Target, a DUF4286 family protein from Flavobacteriales: MAILSITFHTEEHKINDWNSFLEEELLEIIKNFSRKYIISEVESEMLSEGKNTNVLLFFDNQSDRIYFLENELPHISNKIFDKFSESVLIFNTFLNKIESNI

Starting binder, a nanobody: QVQLVESGGGSVQAGGSLRLSCVASGDTSSIRLMGWFRQAPGKEREGVAALLTSSGATYYADSVKGRFTVSLDNAKNTVYLQMNSLKPEDTALYYCAASNVFFLSAELEYIIKYWGQGTQVTVSA

This is the structural model for those sequences.
């Protein structure tokens, strides 16, 4: 099982707009991929300002994860940039499952 | 179409510093991310550092954090890599890279659209 971790860092002054976007638009986009996912608000130990939202997307194999990174995430990031410009930063990384009981 | 030209490579003793430059030309308005890769002899090319041209937000590989700094001069379409506290294992051919995406990734190799020709960095013990 291949995992893509995507973190959205939202500047303080845009948090309310981001929460609306998440609820109204981003959730629907993620659901339409027909993949298992977890969307979380990151509890901050190191965060001084703003809000982090994390999305874990689960893929059957590495090829599907690479395809998403190369082709699907750019479209999502363009939509976010059009609405939030520099106020939302997007970072991602690959995770490989070692073990889980869920 | 974008061209990337690196410069500033050379030889230095361990503990020394070098600054690489990369000038972008052509359709530079499409560039959203610029960064650096390196390839040591007998190894695969690896991502070193990147930044988003809009916000200046940066990403660094763990092996270079605290020693290397990536920066951008938008007016000159030039990205820099300041390399401090150089080690023999930093010896590699360093490539400038660019992409049109609005995000950073630890998986830089999958998002690069344009590559430079590379500039050699050699660090002697």
């Amino acid at each position: 099982m291949a995992i893509l971790s995507i973190t959205f860092h939202t500047e303080e002054h845009k948090i309310n707009d981001w929460n609306s976007f998440l609820e109204e638009e981003l959730l629907e986009i993620i659901k339409n991929f027909s993949r298992k996912y977890i969307i979380s608000e990151v509890e901050s130990e190191m965060l001084s300002e703003g809000k982090n939202t994390n999305v874990l997307l689960f893929f059957d194999n590495q090829s599907d994860r690479i395809y998403f990174l190369e082709n699907e995430l750019p479209h999502i990031s363009n939509k976010i940039f059009d609405k939030f410009s520099e106020s939302v930063l997007i970072f991602n990384t690959f995770l490989n499952k070692i073990e889980s009981n869920i | 179409q974008v061209q990337l030209v690196e410069s500033g490579g050379g030889s230095v003793q361990a503990g020394g510093s070098l600054r690489l430059s990369c000038v972008a030309s052509g359709d530079t308005s499409s560039i959203r991310l610029m960064g650096w890769f390196r390839q040591a002899p007998g190894k695969e090319r690896e991502g070193v550092a990147a930044l988003l041209t809009s916000s200046g937000a940066t990403y660094y590989a763990d092996s270079v954090k605290g020693r290397f700094t990536v920066s951008l001069d938008n007016a000159k379409n030039t990205v820099y890599l300041q390399m401090n506290s150089l080690k023999p294992e930093d010896t590699a051919l360093y490539y400038c890279a660019a992409s049109n995406v609005f995000f950073l990734s630890a998986e830089l190799e999958y998002i690069i659209k344009y590559w430079g020709q590379g500039t050699q960095v050699t660090v002697s013990a």

The site combined a target strand, Leu89 to Phe94, with a helical surface including Ile66, Leu69, Pro74 and Phe81. The binder's CDR3 loop paired with the strand through backbone hydrogen bonds and laid aromatic side chains against the helical surface. Its CDR2 loop touched target Glu86, Leu89 and Phe91.

Numbering is sequential along each chain, not an antibody scheme, and every swap was in the binder. All structures and binding outcomes here were predicted by a model, not measured.

## Mutant 1: Ala106Ser

Binder Ala106 paired backbones with target Asn92 and touched Thr93. The predicted outcome of Ala106Ser for target engagement was essentially no change, so it was not kept. The serine hydrogen-bonded to target Thr93, but binder Glu107 lost its bonds to target Thr93 and Phe94, suggesting an even trade.

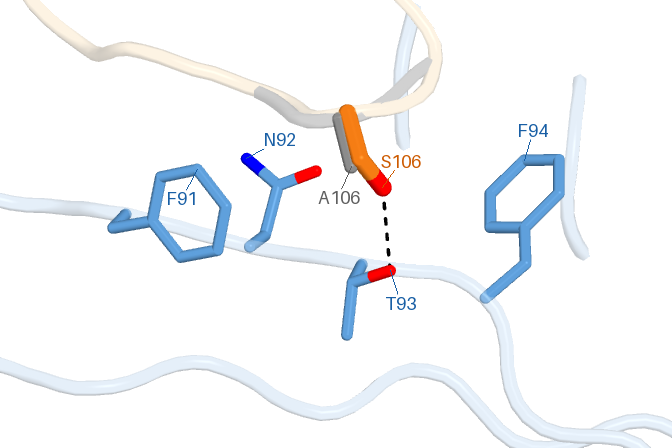
Ala106Ser beside target Phe91, Asn92, Thr93 and Phe94, with the old side chain gray, the new one orange and target residues blue. The close-ups each come from a single predicted structure, whose polar contacts are dashed; the text goes by what most predictions agree on, which may be fewer bonds.

## Mutant 2: Leu104Asp

The backbone of binder Leu104 hydrogen-bonded to target Ile90 and Asn92. Versus the starting design, Leu104Asp was predicted to bind far worse. No reliable pose emerged. A charge beside the paired backbones may have been too costly to shield from water.

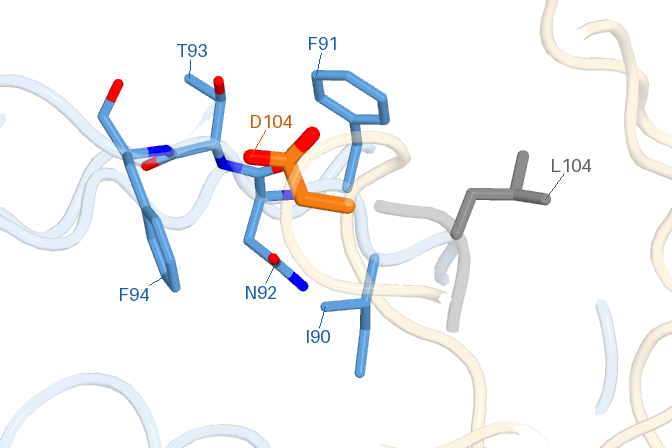
Leu104Asp laid onto the earlier design's pose, beside target Ile90 to Phe94.

## Mutant 3: Tyr110Asn

Binder Tyr110 rested against target Ile66, Leu69 and Phe94. Tyr110Asn appeared detrimental to predicted binding. Asparagine reached only target Leu69, probably being too short and polar to cover this hydrophobic patch.

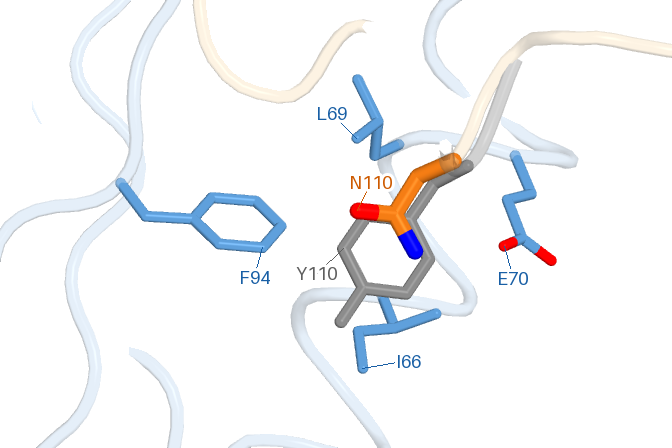
Tyr110Asn with target Ile66, Leu69, Glu70 and Phe94.

## Mutant 4: Phe103Leu

Binder Phe103 sat among target Leu69, Leu73, Pro74, Ser77 and Ile90. After Phe103Leu, the binder was predicted to hold on far more loosely than the starting design. It could not be placed with confidence. The pocket between helix and strand may need an aromatic ring's size and shape as well as its hydrophobicity.

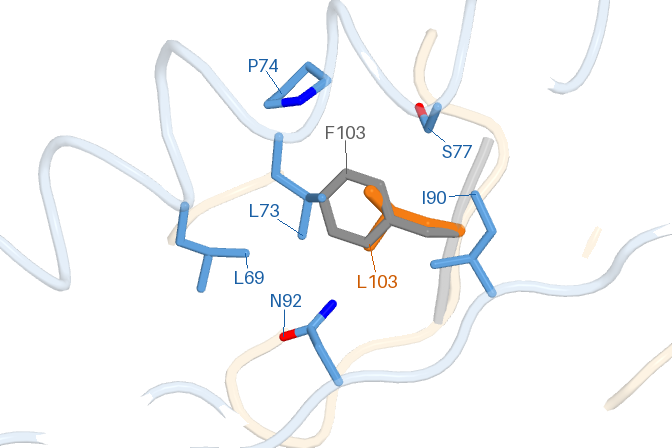
Phe103Leu with target Leu69, Leu73, Pro74, Ser77 and Ile90.

## Mutant 5: Tyr59Pro

Binder Tyr59, in CDR2, leaned on target Phe91. In the model, Tyr59Pro strongly disfavored complex formation. Proline made no lasting contact, and binder Glu107 let go of target Thr93. Besides removing the ring, the swap may have distorted the binder's backbone.

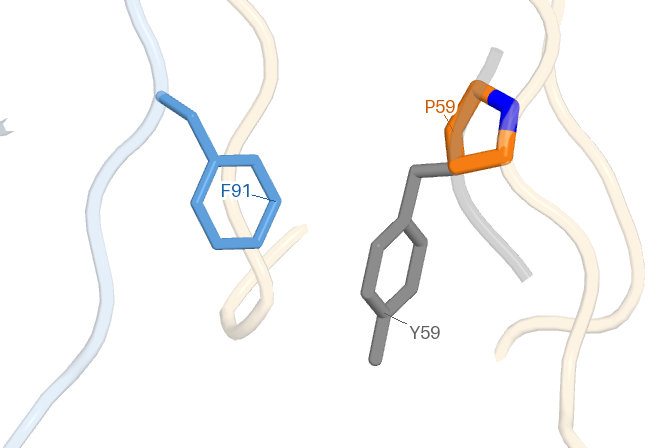
Tyr59Pro with target Phe91.

## Mutant 6: Tyr59Val + Leu104Met + Tyr110Trp

Binder Tyr59 touched target Phe91, while binder Leu104 paired with the strand and Tyr110 covered the hydrophobic patch. The combined change badly hurt predicted binding. Valine and methionine both touched target Phe91, and tryptophan exchanged target Leu69 for Glu70. Most contacts survived, so they explain little of the loss, and no single swap can be blamed.

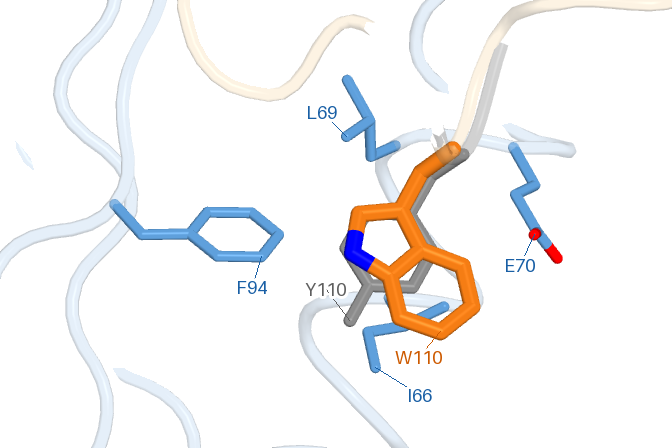
Tyr110Trp with target Ile66, Leu69, Glu70 and Phe94.

## Mutant 7: Leu104Tyr

Binder Leu104 held target Ile90 and Asn92 through its backbone. The predicted outcome of Leu104Tyr was a large loss of engagement. Tyrosine kept those bonds and added contact with target Phe91, so the contacts do not explain the result. Its bulk may have strained the loop.

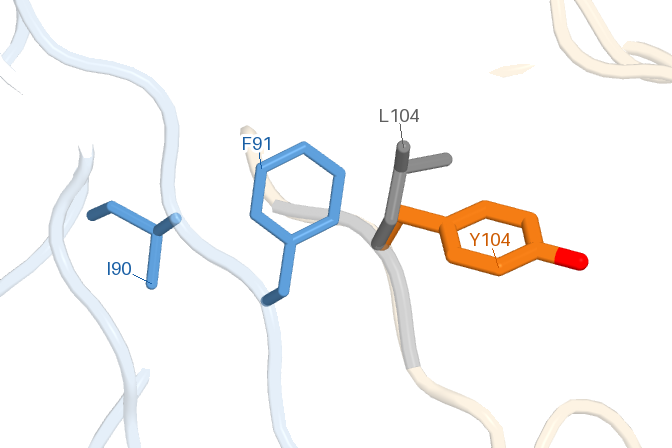
Leu104Tyr with target Ile90 and Phe91.

## Mutant 8: Ser105Asp + Glu107Ile + Tyr110Trp

Binder Ser105 hydrogen-bonded to target Asn92, and binder Glu107 to target Thr93 and Phe94, while binder Tyr110 covered the patch. Versus the starting design, this mutant was predicted to bind far worse. No dependable pose was found. Lost hydrogen bonds or the larger ring could have been responsible.

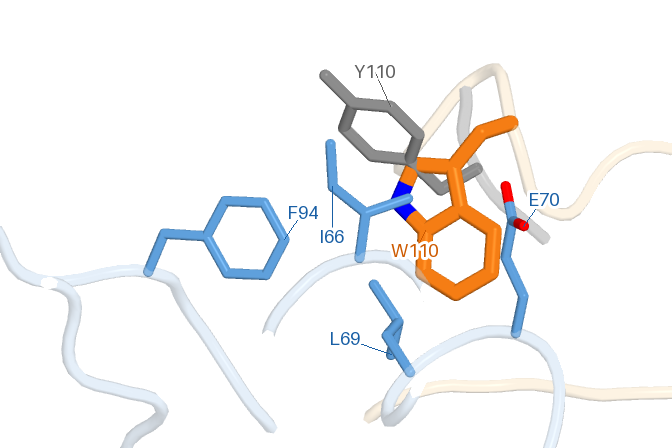
Tyr110Trp laid onto the earlier design's pose, with target Ile66, Leu69, Glu70 and Phe94.

## Mutant 9: Phe103Ile + Ala106Asp + Glu107Asp

Binder Phe103 filled the pocket, while Ala106 and Glu107 ran along target Asn92 to Phe94. Together the swaps appeared highly detrimental to modelled binding. The pose was uncertain, as after Phe103Leu, which suggests the missing ring mattered, though the aspartates could also have contributed.

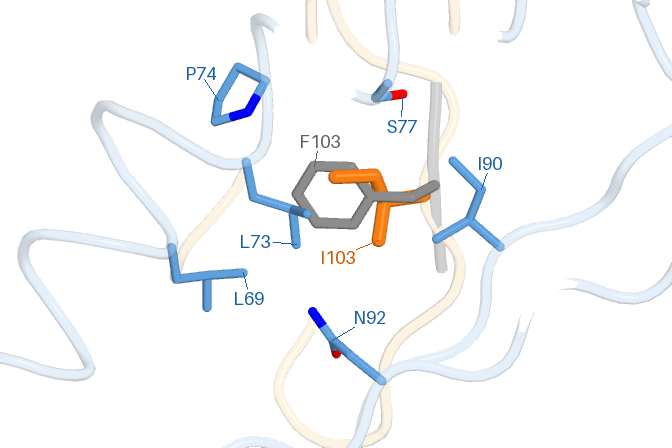
Phe103Ile with target Leu69, Leu73, Pro74, Ser77 and Ile90.

## Mutant 10: Phe102Met + Leu104His + Ser105Gly

Binder Phe102 lay against target Asn78 and Phe81, and binder Leu104 and Ser105 bonded to the strand. After these swaps, the binder was expected to hold on far more loosely than the starting design. No convincing complex formed in the model. Glycine may have loosened the loop, or histidine fitted poorly, but neither was tested alone.

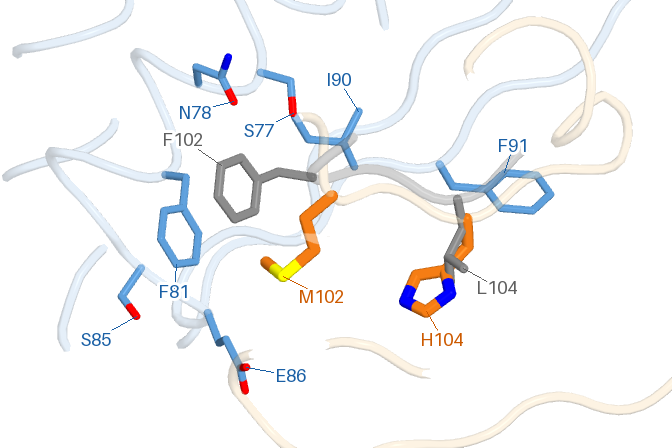
Phe102Met + Leu104His with target Asn78, Phe81, Ile90 and Phe91.

## Mutant 11: Phe102Arg

The ring of binder Phe102 touched target Asn78 and Phe81. Phe102Arg was predicted to favor complex formation, and this became the best design so far. Arginine kept both contacts and hydrogen-bonded to target Asn78, although binder Phe103 lost touch with target Ser77. A long aliphatic stem with a polar tip probably suited this partly polar, partly aromatic spot.

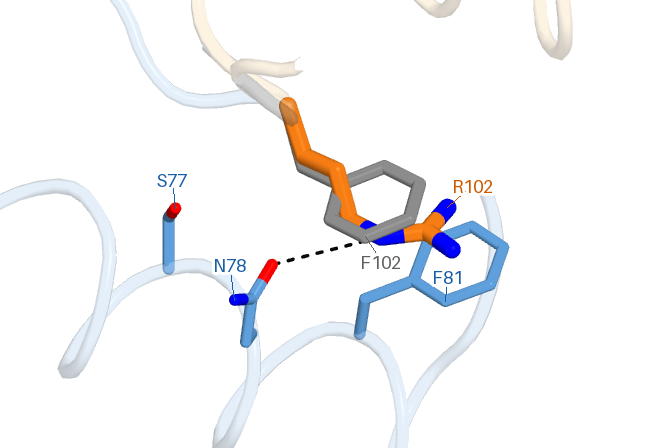
Phe102Arg with target Ser77, Asn78 and Phe81.

## Mutant 12: Ser55Asn + Leu104Glu + Tyr110His

With Arg102 carried forward, binder Ser55 touched target Glu86, while binder Leu104 and Tyr110 held the strand and patch. This change sharply hurt predicted binding. Glutamate kept the backbone bonds, and histidine bonded to target Glu70 but left Leu69. Binder Asn55, Ala57 and Tyr59 were out of contact, and Arg102 lost its hydrogen bond, suggesting that the binder had shifted and lifted CDR2 away.

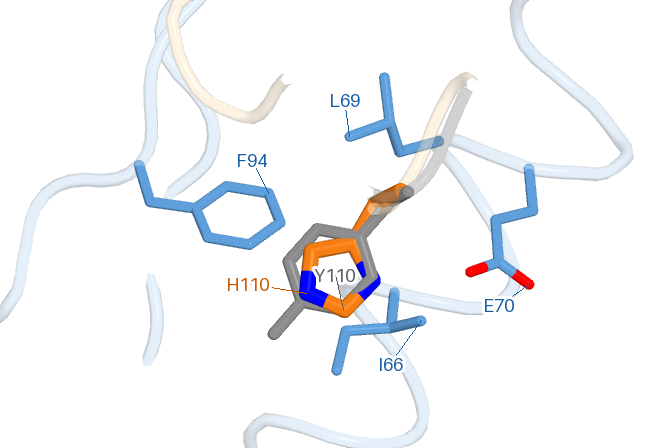
Tyr110His with target Ile66, Leu69, Glu70 and Phe94.

## Mutant 13: Ser54Leu + Ser105Phe + Tyr110Trp

Binder Ser54, Ser105 and Tyr110 met target Glu86, Asn92 and the hydrophobic patch, respectively. The computed outcome for engagement was a large loss. The binder found no trustworthy pose, perhaps because three larger side chains crowded the interface.

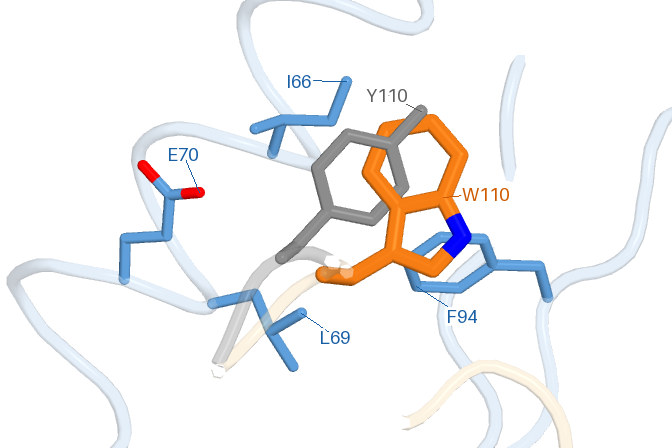
Tyr110Trp with target Ile66, Leu69, Glu70 and Phe94.

## Mutant 14: Leu104Tyr alongside Arg102

Binder Leu104 still paired with target Ile90 and Asn92. Versus the best design so far, Leu104Tyr was predicted to bind far worse. Tyrosine again touched target Phe91, while binder Ala57 and Tyr59 lost target Leu89 and Phe91. The ring may have competed with CDR2 for room.

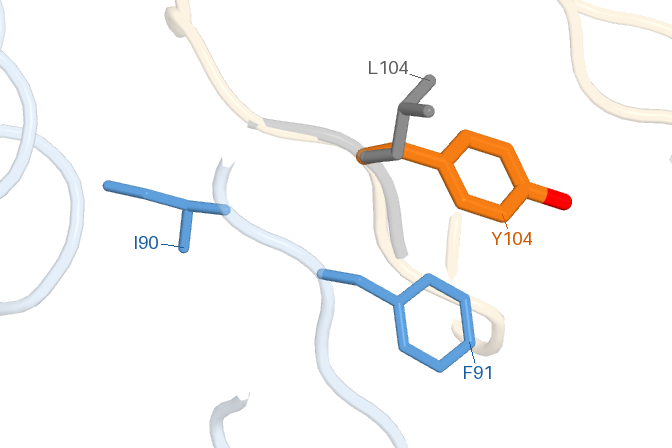
Leu104Tyr with target Ile90 and Phe91.

## Mutant 15: Ala106Ser + Glu107Asn + Leu108Phe

Binder Ala106 and Glu107 lined target Asn92 to Phe94, while binder Leu108 had no regular partner on the target. The swaps appeared beneficial to predicted binding, and all three joined Arg102 in the best design so far. Serine kept the backbone pairing, bonded to target Thr93 and touched Phe91. Asparagine left target Thr93 but kept the bond to the Phe94 backbone, and the new phenylalanine made no consistent contact.

Since Ala106Ser alone had been neutral in the starting design, asparagine may have accommodated it better than glutamate did. An indirect effect of binder Phe108 is also possible.

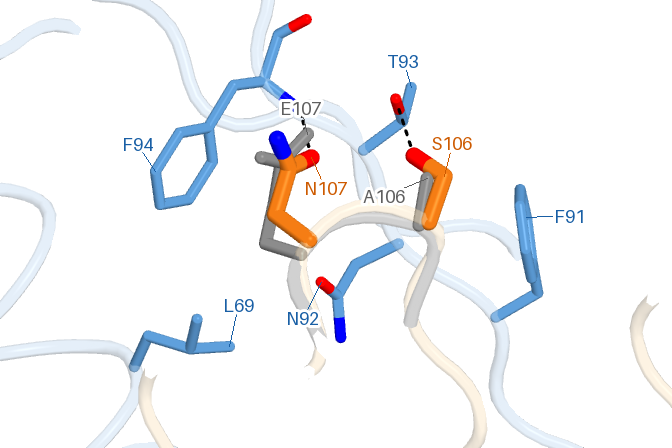
Ala106Ser + Glu107Asn with target Leu69 and Phe91 to Phe94.

## Mutant 16: Leu104Ile + Ser105Phe + Ile111Val

Binder Leu104 and Ser105 bonded to the strand, and Ile111 touched target Leu69. By prediction, these swaps strongly disfavored complex formation. Valine kept its contact, and phenylalanine spread over target Leu69 and Asn92 to Phe94. However, binder positions 104, 105 and 107 lost hydrogen bonding, and Tyr59 left target Phe91. The added packing apparently could not make up for this.

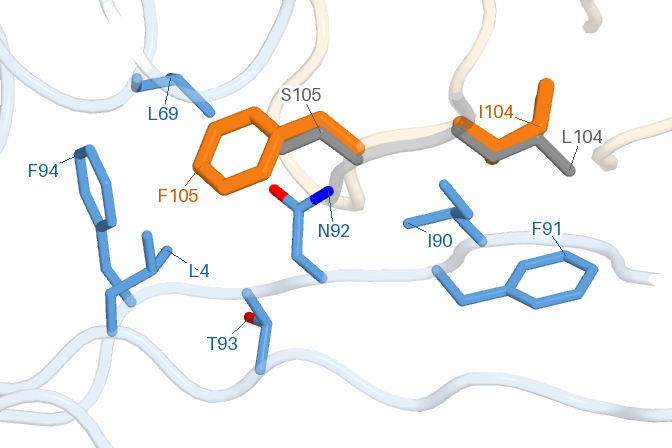
Leu104Ile + Ser105Phe with target Leu4, Leu69 and Ile90 to Phe94.

## Mutant 17: Leu104Asn

Binder Leu104 made its backbone bonds to target Ile90 and Asn92. The Leu104Asn change hurt predicted binding. Those bonds survived, and binder Ser105 gained one to the backbone of target Asn92, so the contacts leave the loss unexplained. Leucine's shape and nonpolar character may both support the loop, with asparagine mimicking only the shape.

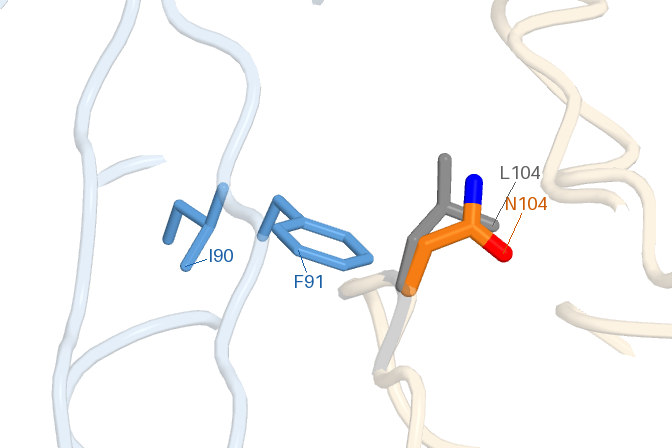
Leu104Asn with target Ile90 and Phe91.

## Mutant 18: Ser54Asp + Ser106Pro + Tyr110His

Binder Ser54 touched target Phe81 and Glu86, and binder Ser106 bonded to target Asn92 and Thr93. Binder Tyr110 covered its patch and by now also bonded to target Gln62. The predicted outcome of the swaps was a large loss of engagement. Proline, lacking an amide hydrogen and a hydroxyl, lost the serine's bonds. Aspartate left target Glu86, possibly through charge repulsion, and histidine lost target Gln62. Any of these could have contributed.

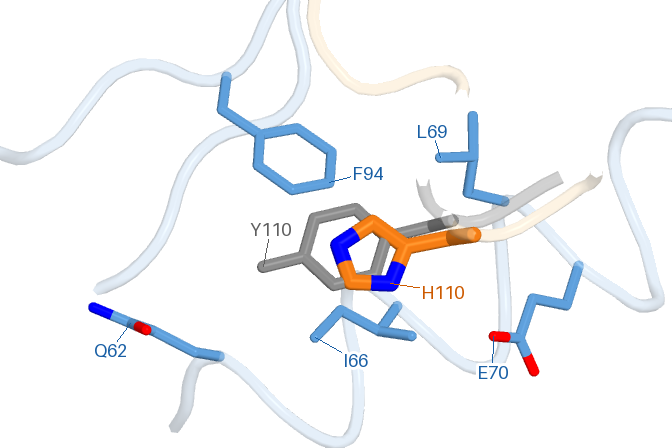
Tyr110His with target Gln62, Ile66, Leu69, Glu70 and Phe94.

## The final design

The best design overall was mutant 15, carrying Phe102Arg + Ala106Ser + Glu107Asn + Leu108Phe. It was predicted to bind far better than the start, with a confidently modelled interface.

Final sequence: QVQLVESGGGSVQAGGSLRLSCVASGDTSSIRLMGWFRQAPGKEREGVAALLTSSGATYYADSVKGRFTVSLDNAKNTVYLQMNSLKPEDTALYYCAASNVRFLSSNFEYIIKYWGQGTQVTVSA

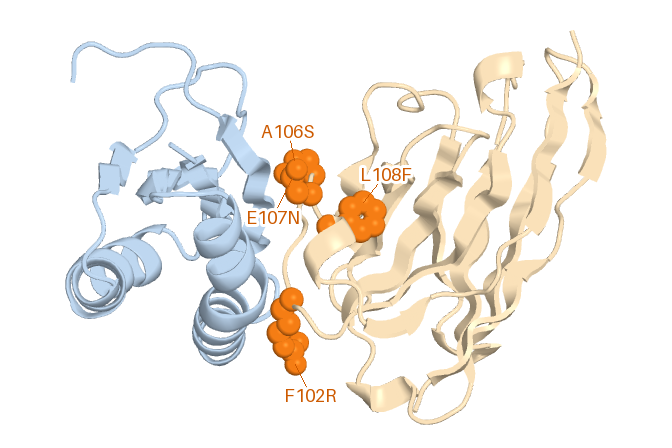
The final complex, with the target pale blue, the binder pale orange and side chains that differ from the start as orange spheres.

## What this target wants

The predictions favored a CDR3 whose backbone paired with target Ile90 and Asn92 through binder positions 104 and 106. Along that stretch they preferred leucine at 104 to every alternative tried, and retained a small hydrogen-bonding serine at 105. Binder Ser106, Asn107 and Phe108 were favored as a set.

Around the strand, they favored binder Phe103 in the hydrophobic pocket, Tyr110 on the hydrophobic patch and Tyr59 against target Phe91. At binder position 102 they preferred arginine, which could both pack and hydrogen-bond to target Asn78.

They disfavored smaller side chains at 103 or 110, charge or bulk at 104, and proline at 59. Proline at 106, phenylalanine at 105, and tryptophan or histidine at 110 also fared poorly, though only tested alongside other swaps. Extra contacts alone were no guarantee of better predicted binding.